Mutating an antibody Fv against a Trm112 family protein

The starting design was an antibody Fv, with a heavy chain (HC) and a light chain (LC), modelled against a Trm112 family protein from Actinomycetes. Residues are numbered sequentially along each chain, not by an antibody scheme. All structures and binding outcomes here were computed, not measured.

Target: MAGAPAGSGEPWREEWVRSLLRCPVDHAELRDVALADEVAGLACTDAGHRVAYPVIDGVPVLLVDDAVPLG

Starting design: VH: QVQLVQSGAEVKKPGSSVKVSCKASGYIFRFYSINWVRQAPGQGLEWMGRVLAIHGSTDYAEKFKKRVTITADKSTSTAYMELSSLRSEDTAVYYCARADQKTYSLPYWGQGTLVTVSS VL: EIVLTQSPDFQSVTPKEKVTITCSANSAVDYIYWYQQKPDQSPKLWVHGNTKLESGVPSRFSGSGSGTDFTLTINSLEAEDAATYYCHHVTRSSGTFGGGTKVEIK

The two are predicted to dock like this:
Amino acid sequence: MAGAPAGSGEPWREEWVRSLLRCPVDHAELRDVALADEVAGLACTDAGHRVAYPVIDGVPVLLVDDAVPLG
Amino acid sequence: QVQLVQSGAEVKKPGSSVKVSCKASGYIFRFYSINWVRQAPGQGLEWMGRVLAIHGSTDYAEKFKKRVTITADKSTSTAYMELSSLRSEDTAVYYCARADQKTYSLPYWGQGTLVTVSS
Amino acid sequence: EIVLTQSPDFQSVTPKEKVTITCSANSAVDYIYWYQQKPDQSPKLWVHGNTKLESGVPSRFSGSGSGTDFTLTINSLEAEDAATYYCHHVTRSSGTFGGGTKVEIK
């Protein structure tokens, strides 16, 4: 897996994993977004909370300090 | 533009340590690992290890594992490589390189830092 | 541990002739990356994912291979291609380079 081209082995995309992931601030559901340089992200779906969390090394980083503002 | 700017050349005595810095700009530093690769005069490239900036986690080549410490400072977007117990065979150019987030290949390299170890 | 063996160590080639550089792994790997390095310069990623040329790399270059045997080819050598070429296997947590192949213009 490590060192492979893009798209290989992405467990965090499995439906059952996704159903467990929630925004650490407001517990809203998360939706897929692309961040800078095509880094995968998980955006909070709460209209008043415009942030996304990066997915790094196949792991969603659901930490407030690592959130990326969405404008 | 992704840019990696390393600290200047160093002359060290055997038994001492060296710490080389790598200042990153032009990208979101915490999203990527910084790798360290060295090249002794007239020799090939040798991977030393990496640090993933978001968590500070490291992986080291077995050859260097007991003597190298690689760190990242998110607040200054700077990675460091410290090599201890220096010997003459550690004389080399030391490169930092930013890995691709998905493939881990090395598309961006610093300019290199010559470290000379002599008595 | 993956070990990459490049061959030849050195070759001097007449302009416009074909250059072939091989990289052999001690066990099967999925992907090899190639780097070009000129004297006193940092390495440059040249070919990624066995076959895909990095942006700006001339089409006279090609990469091929799978399993344990990989090749970098220059189908008609130009003066600016004189350099040392390295193959590279990398995972999230490890990396290794081949020993390099120095290519000179005869």

HC Phe31 lay against target Leu35, Val39, Pro54, Ile56 and Val68, while HC Leu52 and Ile54 also met target Ile56. Around this hydrophobic patch, HC Arg30 paired with target Asp66, HC Tyr32 with target Asp37, and HC Arg50 and Tyr104 with target Asp57. The LC touched target Asp57 and the target's N-terminal stretch. Each trial changed the incumbent, meaning the best design so far.

Trial 1. HC Tyr32His replaced a CDR-H1 tyrosine that hydrogen-bonded to target Asp37. The variant was predicted to bind about as well as the incumbent, which stayed. Histidine only grazed target Asp37 and Val39, and HC Tyr104 lost its bond to target Asp57. A new salt bridge from HC Arg98 to target Asp37 may have compensated.

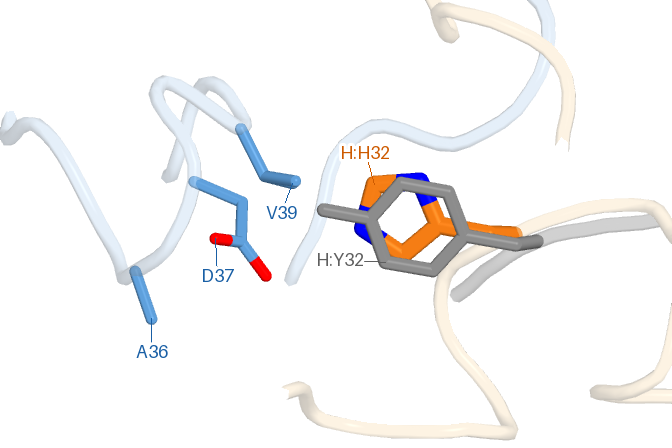
HC Tyr32His near target Ala36, Asp37 and Val39, with the old side chain gray, the new one orange and target residues blue. Each close-up shows one of several predicted models, with close polar atoms joined by dashes; only those that persist from model to model count as bonds in the text.

Trial 2. LC Tyr31Ile exchanged a CDR-L1 ring resting on target Ala4 for a branched aliphatic group. Predicted binding was essentially unchanged, and the mutation was dropped. Isoleucine made no lasting contact, suggesting that the ring had contributed little.

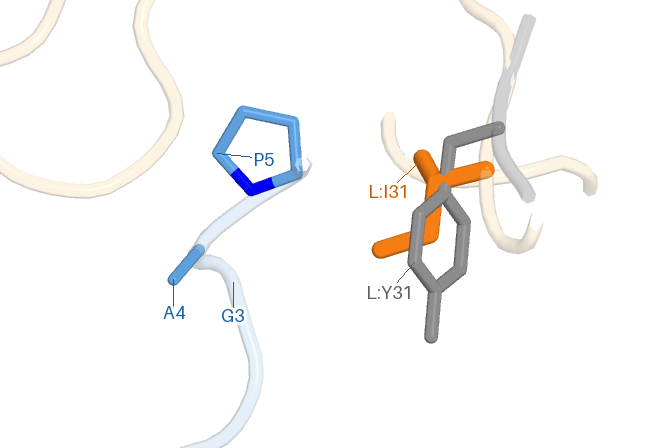
LC Tyr31Ile beside target Gly3, Ala4 and Pro5.

Trial 3. HC Ile54Arg put a long, charged side chain in CDR-H2, where isoleucine had nestled against target Ile56, Val61 and Asp66. This design was predicted to bind worse and was set aside. Its placement on the target was too uncertain to read contacts from. Plausibly, the site needed isoleucine's nonpolar packing more than a charge near the aspartate.

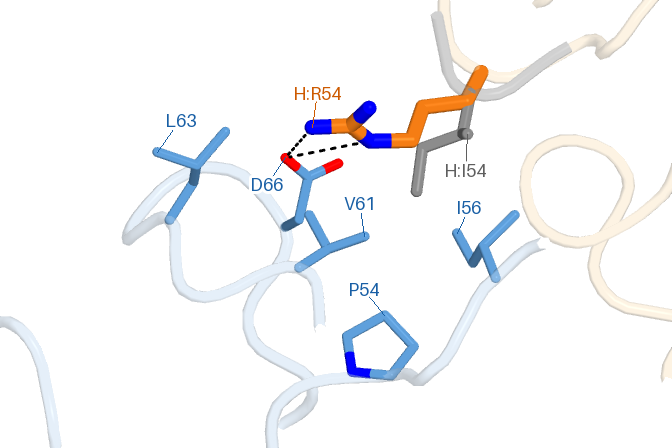
HC Ile54Arg with target Pro54, Ile56, Val61, Leu63 and Asp66.

Trial 4. HC Leu52Trp enlarged a CDR-H2 residue that leaned on target Ile56. It was predicted to bind neither better nor worse, so leucine remained. Tryptophan reached both target Ile56 and Asp57, and LC Arg92 replaced HC Arg50 as the salt-bridge partner of that aspartate. HC Ile54 lost touch with target Asp66, so the extra bulk seemed merely to trade contacts.

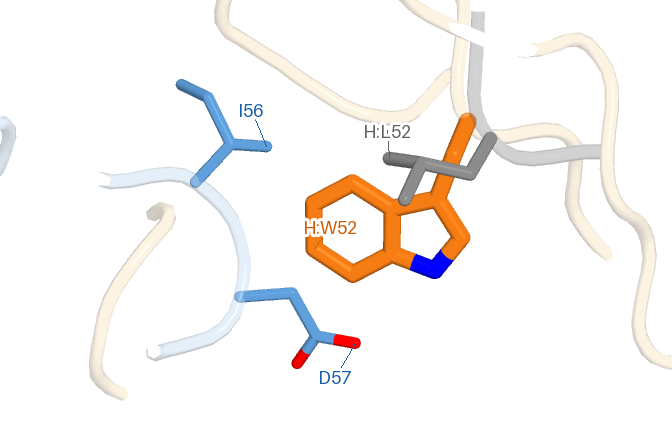
HC Leu52Trp next to target Ile56 and Asp57.

Trial 5. LC Tyr31Lys swapped the ring on target Ala4 for a flexible, positive side chain. The prediction came out level with the incumbent, and tyrosine was kept. Lysine found no stable partner, although the Fv shifted and HC Tyr32 settled against target Asp37. The neighbouring target residues offered no acidic side chain to reward the charge.

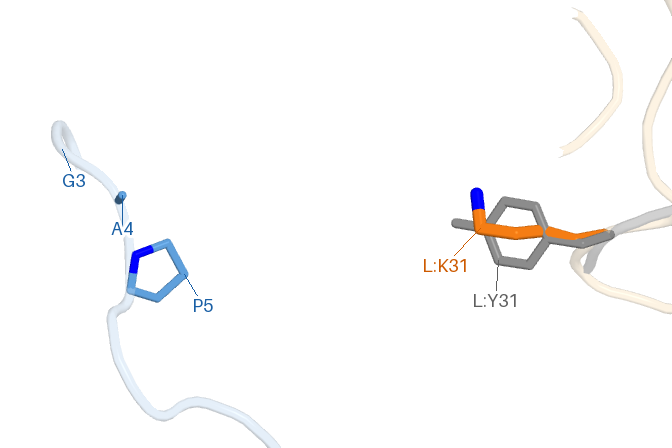
LC Tyr31Lys near target Gly3, Ala4 and Pro5.

Trial 6. HC Thr103Ile removed the hydroxyl from a CDR-H3 position that only brushed target Gly3, Ala4 and Pro5. The variant was predicted to bind much as before and was not retained. Isoleucine held no contact, while HC Gln101 met target Ile56. HC Lys102 gained a salt bridge to target Glu10 but also approached target Arg13, so attraction and repulsion may have cancelled.

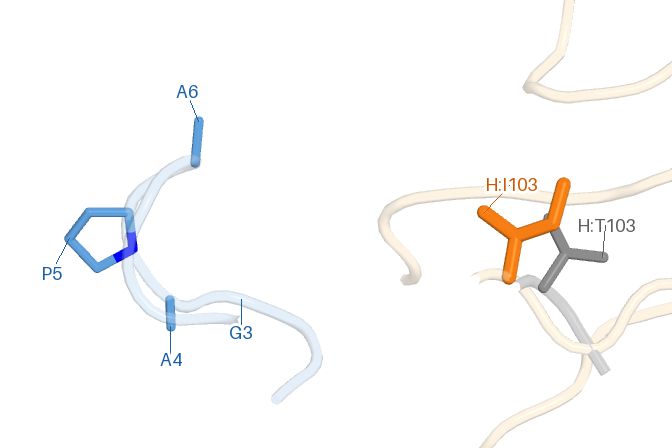
HC Thr103Ile alongside target Gly3, Ala4, Pro5 and Ala6.

Trial 7. LC Tyr31Arg placed a guanidinium group where tyrosine had met target Ala4. Predicted binding again held steady, as did the incumbent. The Fv moved, and arginine formed no persistent contact. With isoleucine, lysine and arginine all tolerated, this position appeared to matter little.

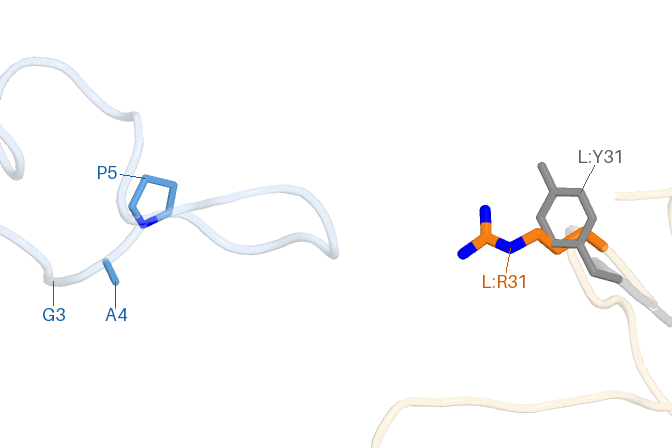
LC Tyr31Arg with target Gly3, Ala4 and Pro5.

Trial 8. HC Asp100Ser replaced a CDR-H3 aspartate that had no regular contact with the target. The variant was predicted to bind better and became the incumbent. Serine hydrogen-bonded to target Glu38 and HC Phe31 added target Ala36, although HC Arg30 lost its salt bridge to target Asp66. A small hydroxyl-bearing side chain probably suited a spot where aspartate had faced a like charge.

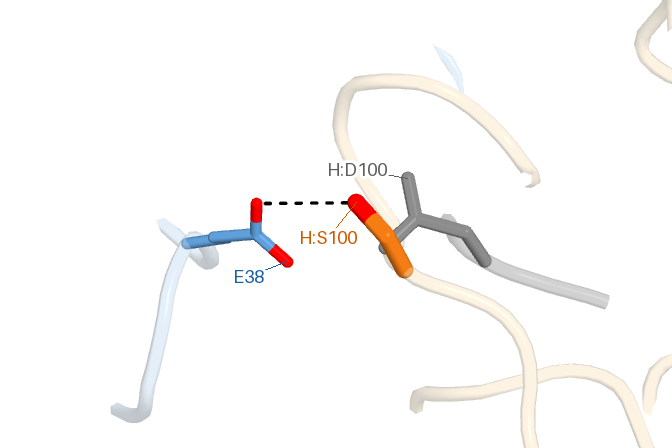
HC Asp100Ser beside target Glu38.

Trial 9. HC Tyr32His was tested on the new incumbent, where tyrosine bonded to the backbone of target Asp37 and lay against target Val39. Once more, no real difference in binding was predicted, and tyrosine stayed. Histidine barely reached either residue, HC Phe31 lost target Ala36 and Val39, and HC Tyr104 lost its bond to target Asp57. In apparent compensation, HC Arg30 recovered its salt bridge, and HC Leu52 and LC Arg92 made new contacts with target Asp57.

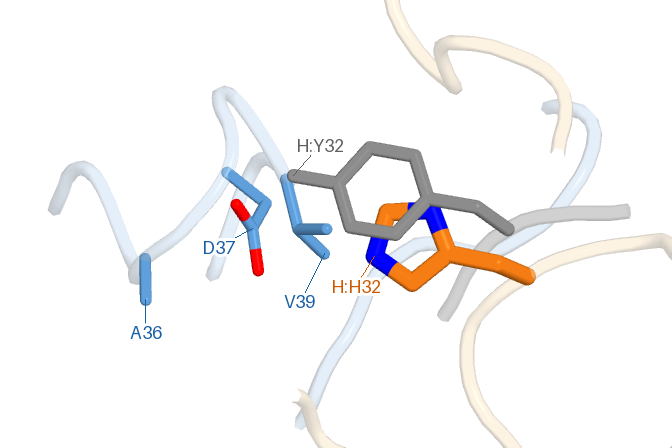
HC Tyr32His near target Ala36, Asp37 and Val39.

Trial 10. HC Gly56Asp added an acidic side chain at a CDR-H2 position with no sustained target contact. This design was predicted to bind far better and took over as incumbent. The aspartate did not engage the target either, so its own contacts could not explain the gain. Elsewhere, HC Arg30 regained its salt bridge to target Asp66, HC Tyr32 pressed against target Asp37, and HC His55 met target Ile56. Replacing a flexible glycine may have steadied the loop.

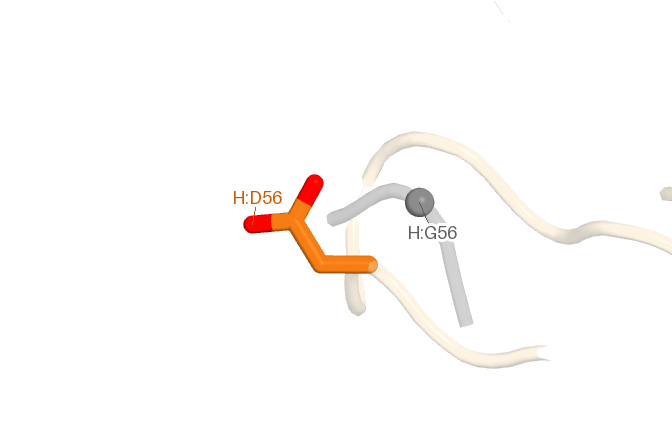
HC Gly56Asp, with no target residue close enough to be drawn.

Trial 11. HC Ile28Thr made a CDR-H1 residue that skimmed target Ala36 smaller and more polar. The result was predicted to bind worse and was discarded. Threonine made no lasting contact, and HC Phe31, Tyr32 and His55 lost their packing against target Val68, Asp37 and Asp57, respectively. Isoleucine may have helped seat its neighbours despite touching little itself.

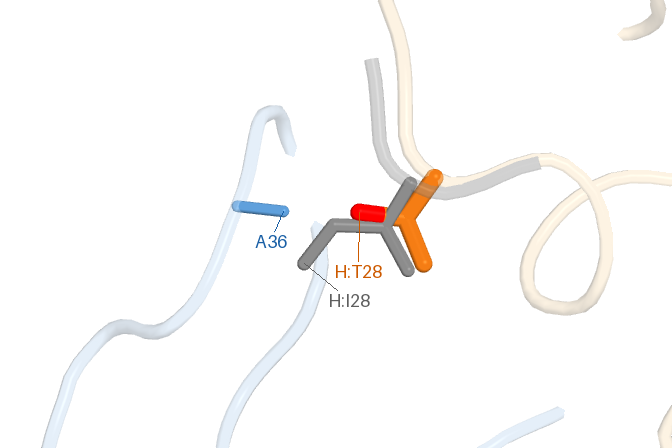
HC Ile28Thr next to target Ala36.

Trial 12. HC Tyr104Gly deleted a CDR-H3 side chain that rested on target Pro5 and hydrogen-bonded to target Asp57. The incumbent stood, as the variant was predicted to bind worse. Glycine scarcely reached target Pro5, and LC Arg92 came away from target Asp57. Since the hydrogen bond had vanished without a net penalty in trials 1 and 9, the missing ring or a looser loop may have mattered more.

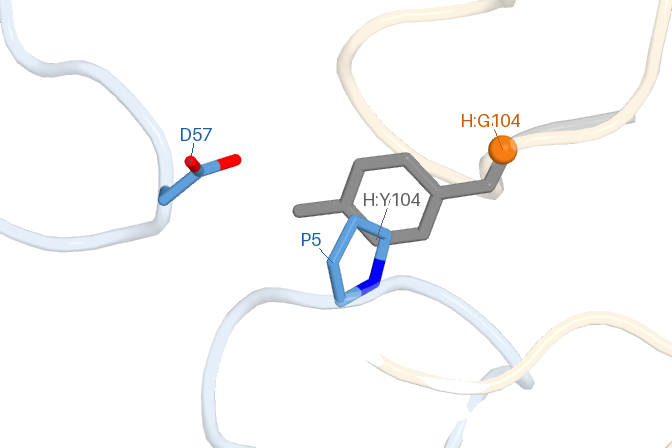
HC Tyr104Gly with target Pro5 and Asp57.

Trial 13. HC His55Phe substituted a nonpolar ring for a CDR-H2 histidine lying against target Ile56 and Asp57. Predicted to bind better, it became the incumbent, carrying the earlier serine and aspartate forward. Phenylalanine kept target Ile56 and exchanged Asp57 for Val59 and Val61. It probably matched these aliphatic side chains better than the polar imidazole had.

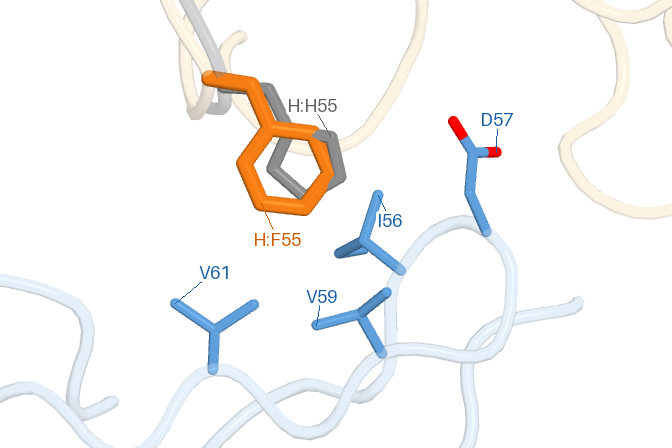
HC His55Phe among target Ile56, Asp57, Val59 and Val61.

Trial 14. HC Arg30Leu removed the charge from a CDR-H1 residue that lay along target Asp66, forming a salt bridge to its side chain and a hydrogen bond to its backbone. The variant was predicted to bind far worse and was rejected. Leucine hardly touched that aspartate, while HC Tyr32 lost its packing on target Asp37 and HC Arg98 its salt bridge there. Arginine's reach and polar tip had likely anchored this edge of the interface.

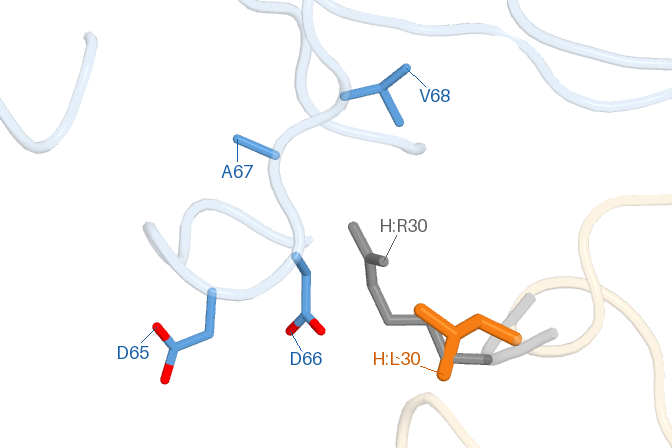
HC Arg30Leu near target Asp65, Asp66, Ala67 and Val68.

Trial 15. HC Ser100Ile introduced a bulky hydrophobic group where serine hydrogen-bonded to target Glu38. With the variant predicted to bind far worse, serine stayed. Isoleucine lay against the glutamate but could not bond to it, and HC Phe31 lost target Leu35 and Ala36. The backbone bond made by HC Arg30 slid from target Asp66 to Asp65, and new polar contacts from HC Tyr32 and Arg50 did not make up the loss. Together with trial 8, this suggested a need for something small, polar and uncharged.

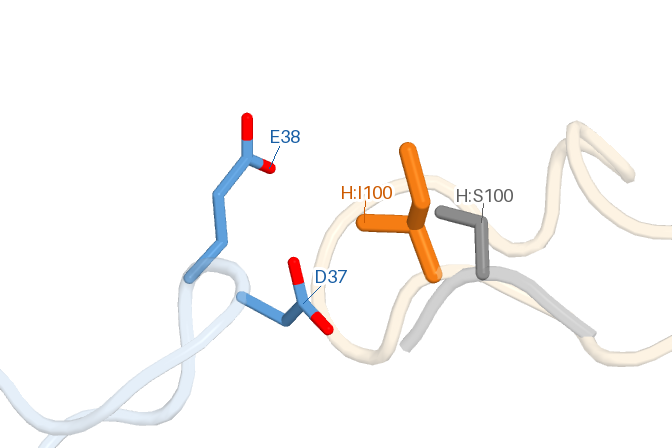
HC Ser100Ile beside target Asp37 and Glu38.

Trial 16. HC Arg98Pro replaced the arginine at the base of CDR-H3, which formed a salt bridge with target Asp37. This variant was predicted to bind worse and was not adopted. Proline had no steady contact, and HC Tyr32 no longer packed against target Asp37, although HC Gln101 met target Glu38. The lost charge pair was a likely cause, but proline may also have strained the backbone.

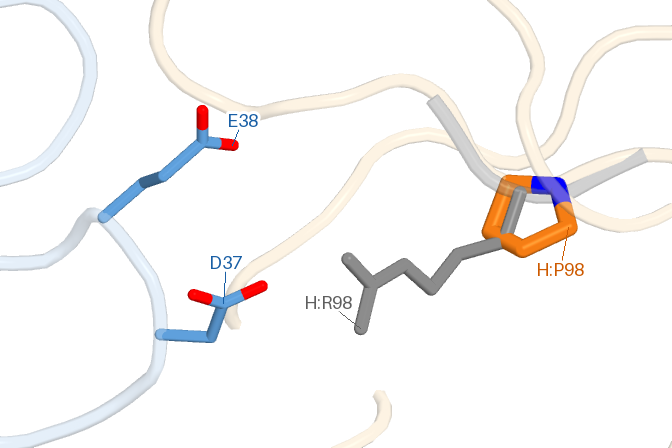
HC Arg98Pro with target Asp37 and Glu38.

Trial 17. HC Ile54Gly stripped away the side chain that fitted against target Ile56, Val61 and Asp66. The design was predicted to bind far worse, leaving the incumbent in place. Glycine held none of those contacts, HC Phe31 lost target Val68, and HC Tyr32 lost its packing on target Asp37. Contacts gained by HC Arg50, Leu52 and Gln101 did not compensate. As with arginine at this position, the probable cost was the loss of snug hydrophobic packing.

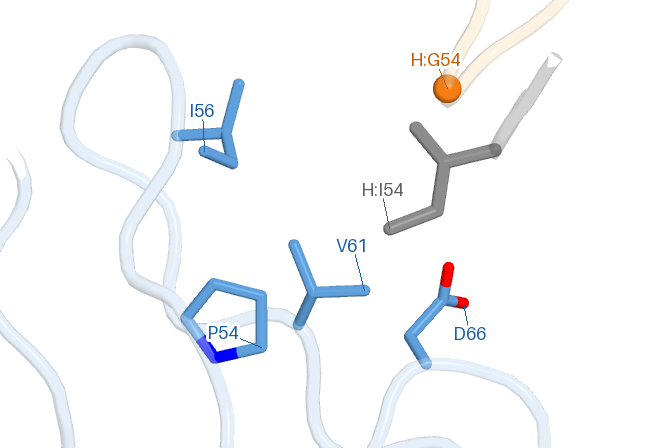
HC Ile54Gly with target Pro54, Ile56, Val61 and Asp66.

The best design overall came from trial 13 and combined HC His55Phe, Gly56Asp and Asp100Ser with an unchanged LC. It was predicted to bind far better than the start, with a confidently modelled interface.

Final design: VH: QVQLVQSGAEVKKPGSSVKVSCKASGYIFRFYSINWVRQAPGQGLEWMGRVLAIFDSTDYAEKFKKRVTITADKSTSTAYMELSSLRSEDTAVYYCARASQKTYSLPYWGQGTLVTVSS VL: EIVLTQSPDFQSVTPKEKVTITCSANSAVDYIYWYQQKPDQSPKLWVHGNTKLESGVPSRFSGSGSGTDFTLTINSLEAEDAATYYCHHVTRSSGTFGGGTKVEIK

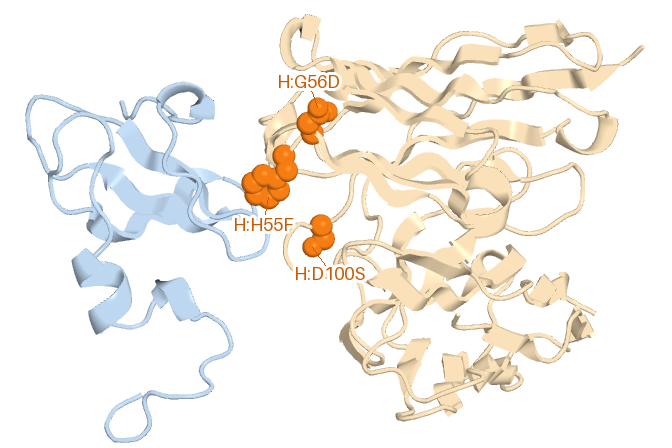
The final complex, with the target pale blue, the binder pale orange and the side chains that differ from the start as orange spheres.

For this target, the predictions favored nonpolar cover over the patch around target Ile56. HC Ile54 and Phe55 supplied it, together reaching target Val59 and Val61. HC Phe31 spread from target Leu35 to Val68, though it was never mutated, and HC Ile28 was preferred to threonine beside it.

At the acidic rim, the predictions favored arginine at HC 30 for target Asp66 and at HC 98 for target Asp37, a small neutral hydrogen-bond donor at HC 100 for target Glu38, and tyrosine over glycine at HC 104 for target Asp57. Aspartate was strongly favored over glycine at HC 56, apparently through an indirect effect. The substitutions tried at LC 31 and HC 32, 52 and 103 made little difference. The changes to avoid, by these predictions, were charging or emptying HC 54, placing an acidic or bulky hydrophobic group at HC 100, and removing the side chains that met the target's aspartates from HC 30, 98 and 104.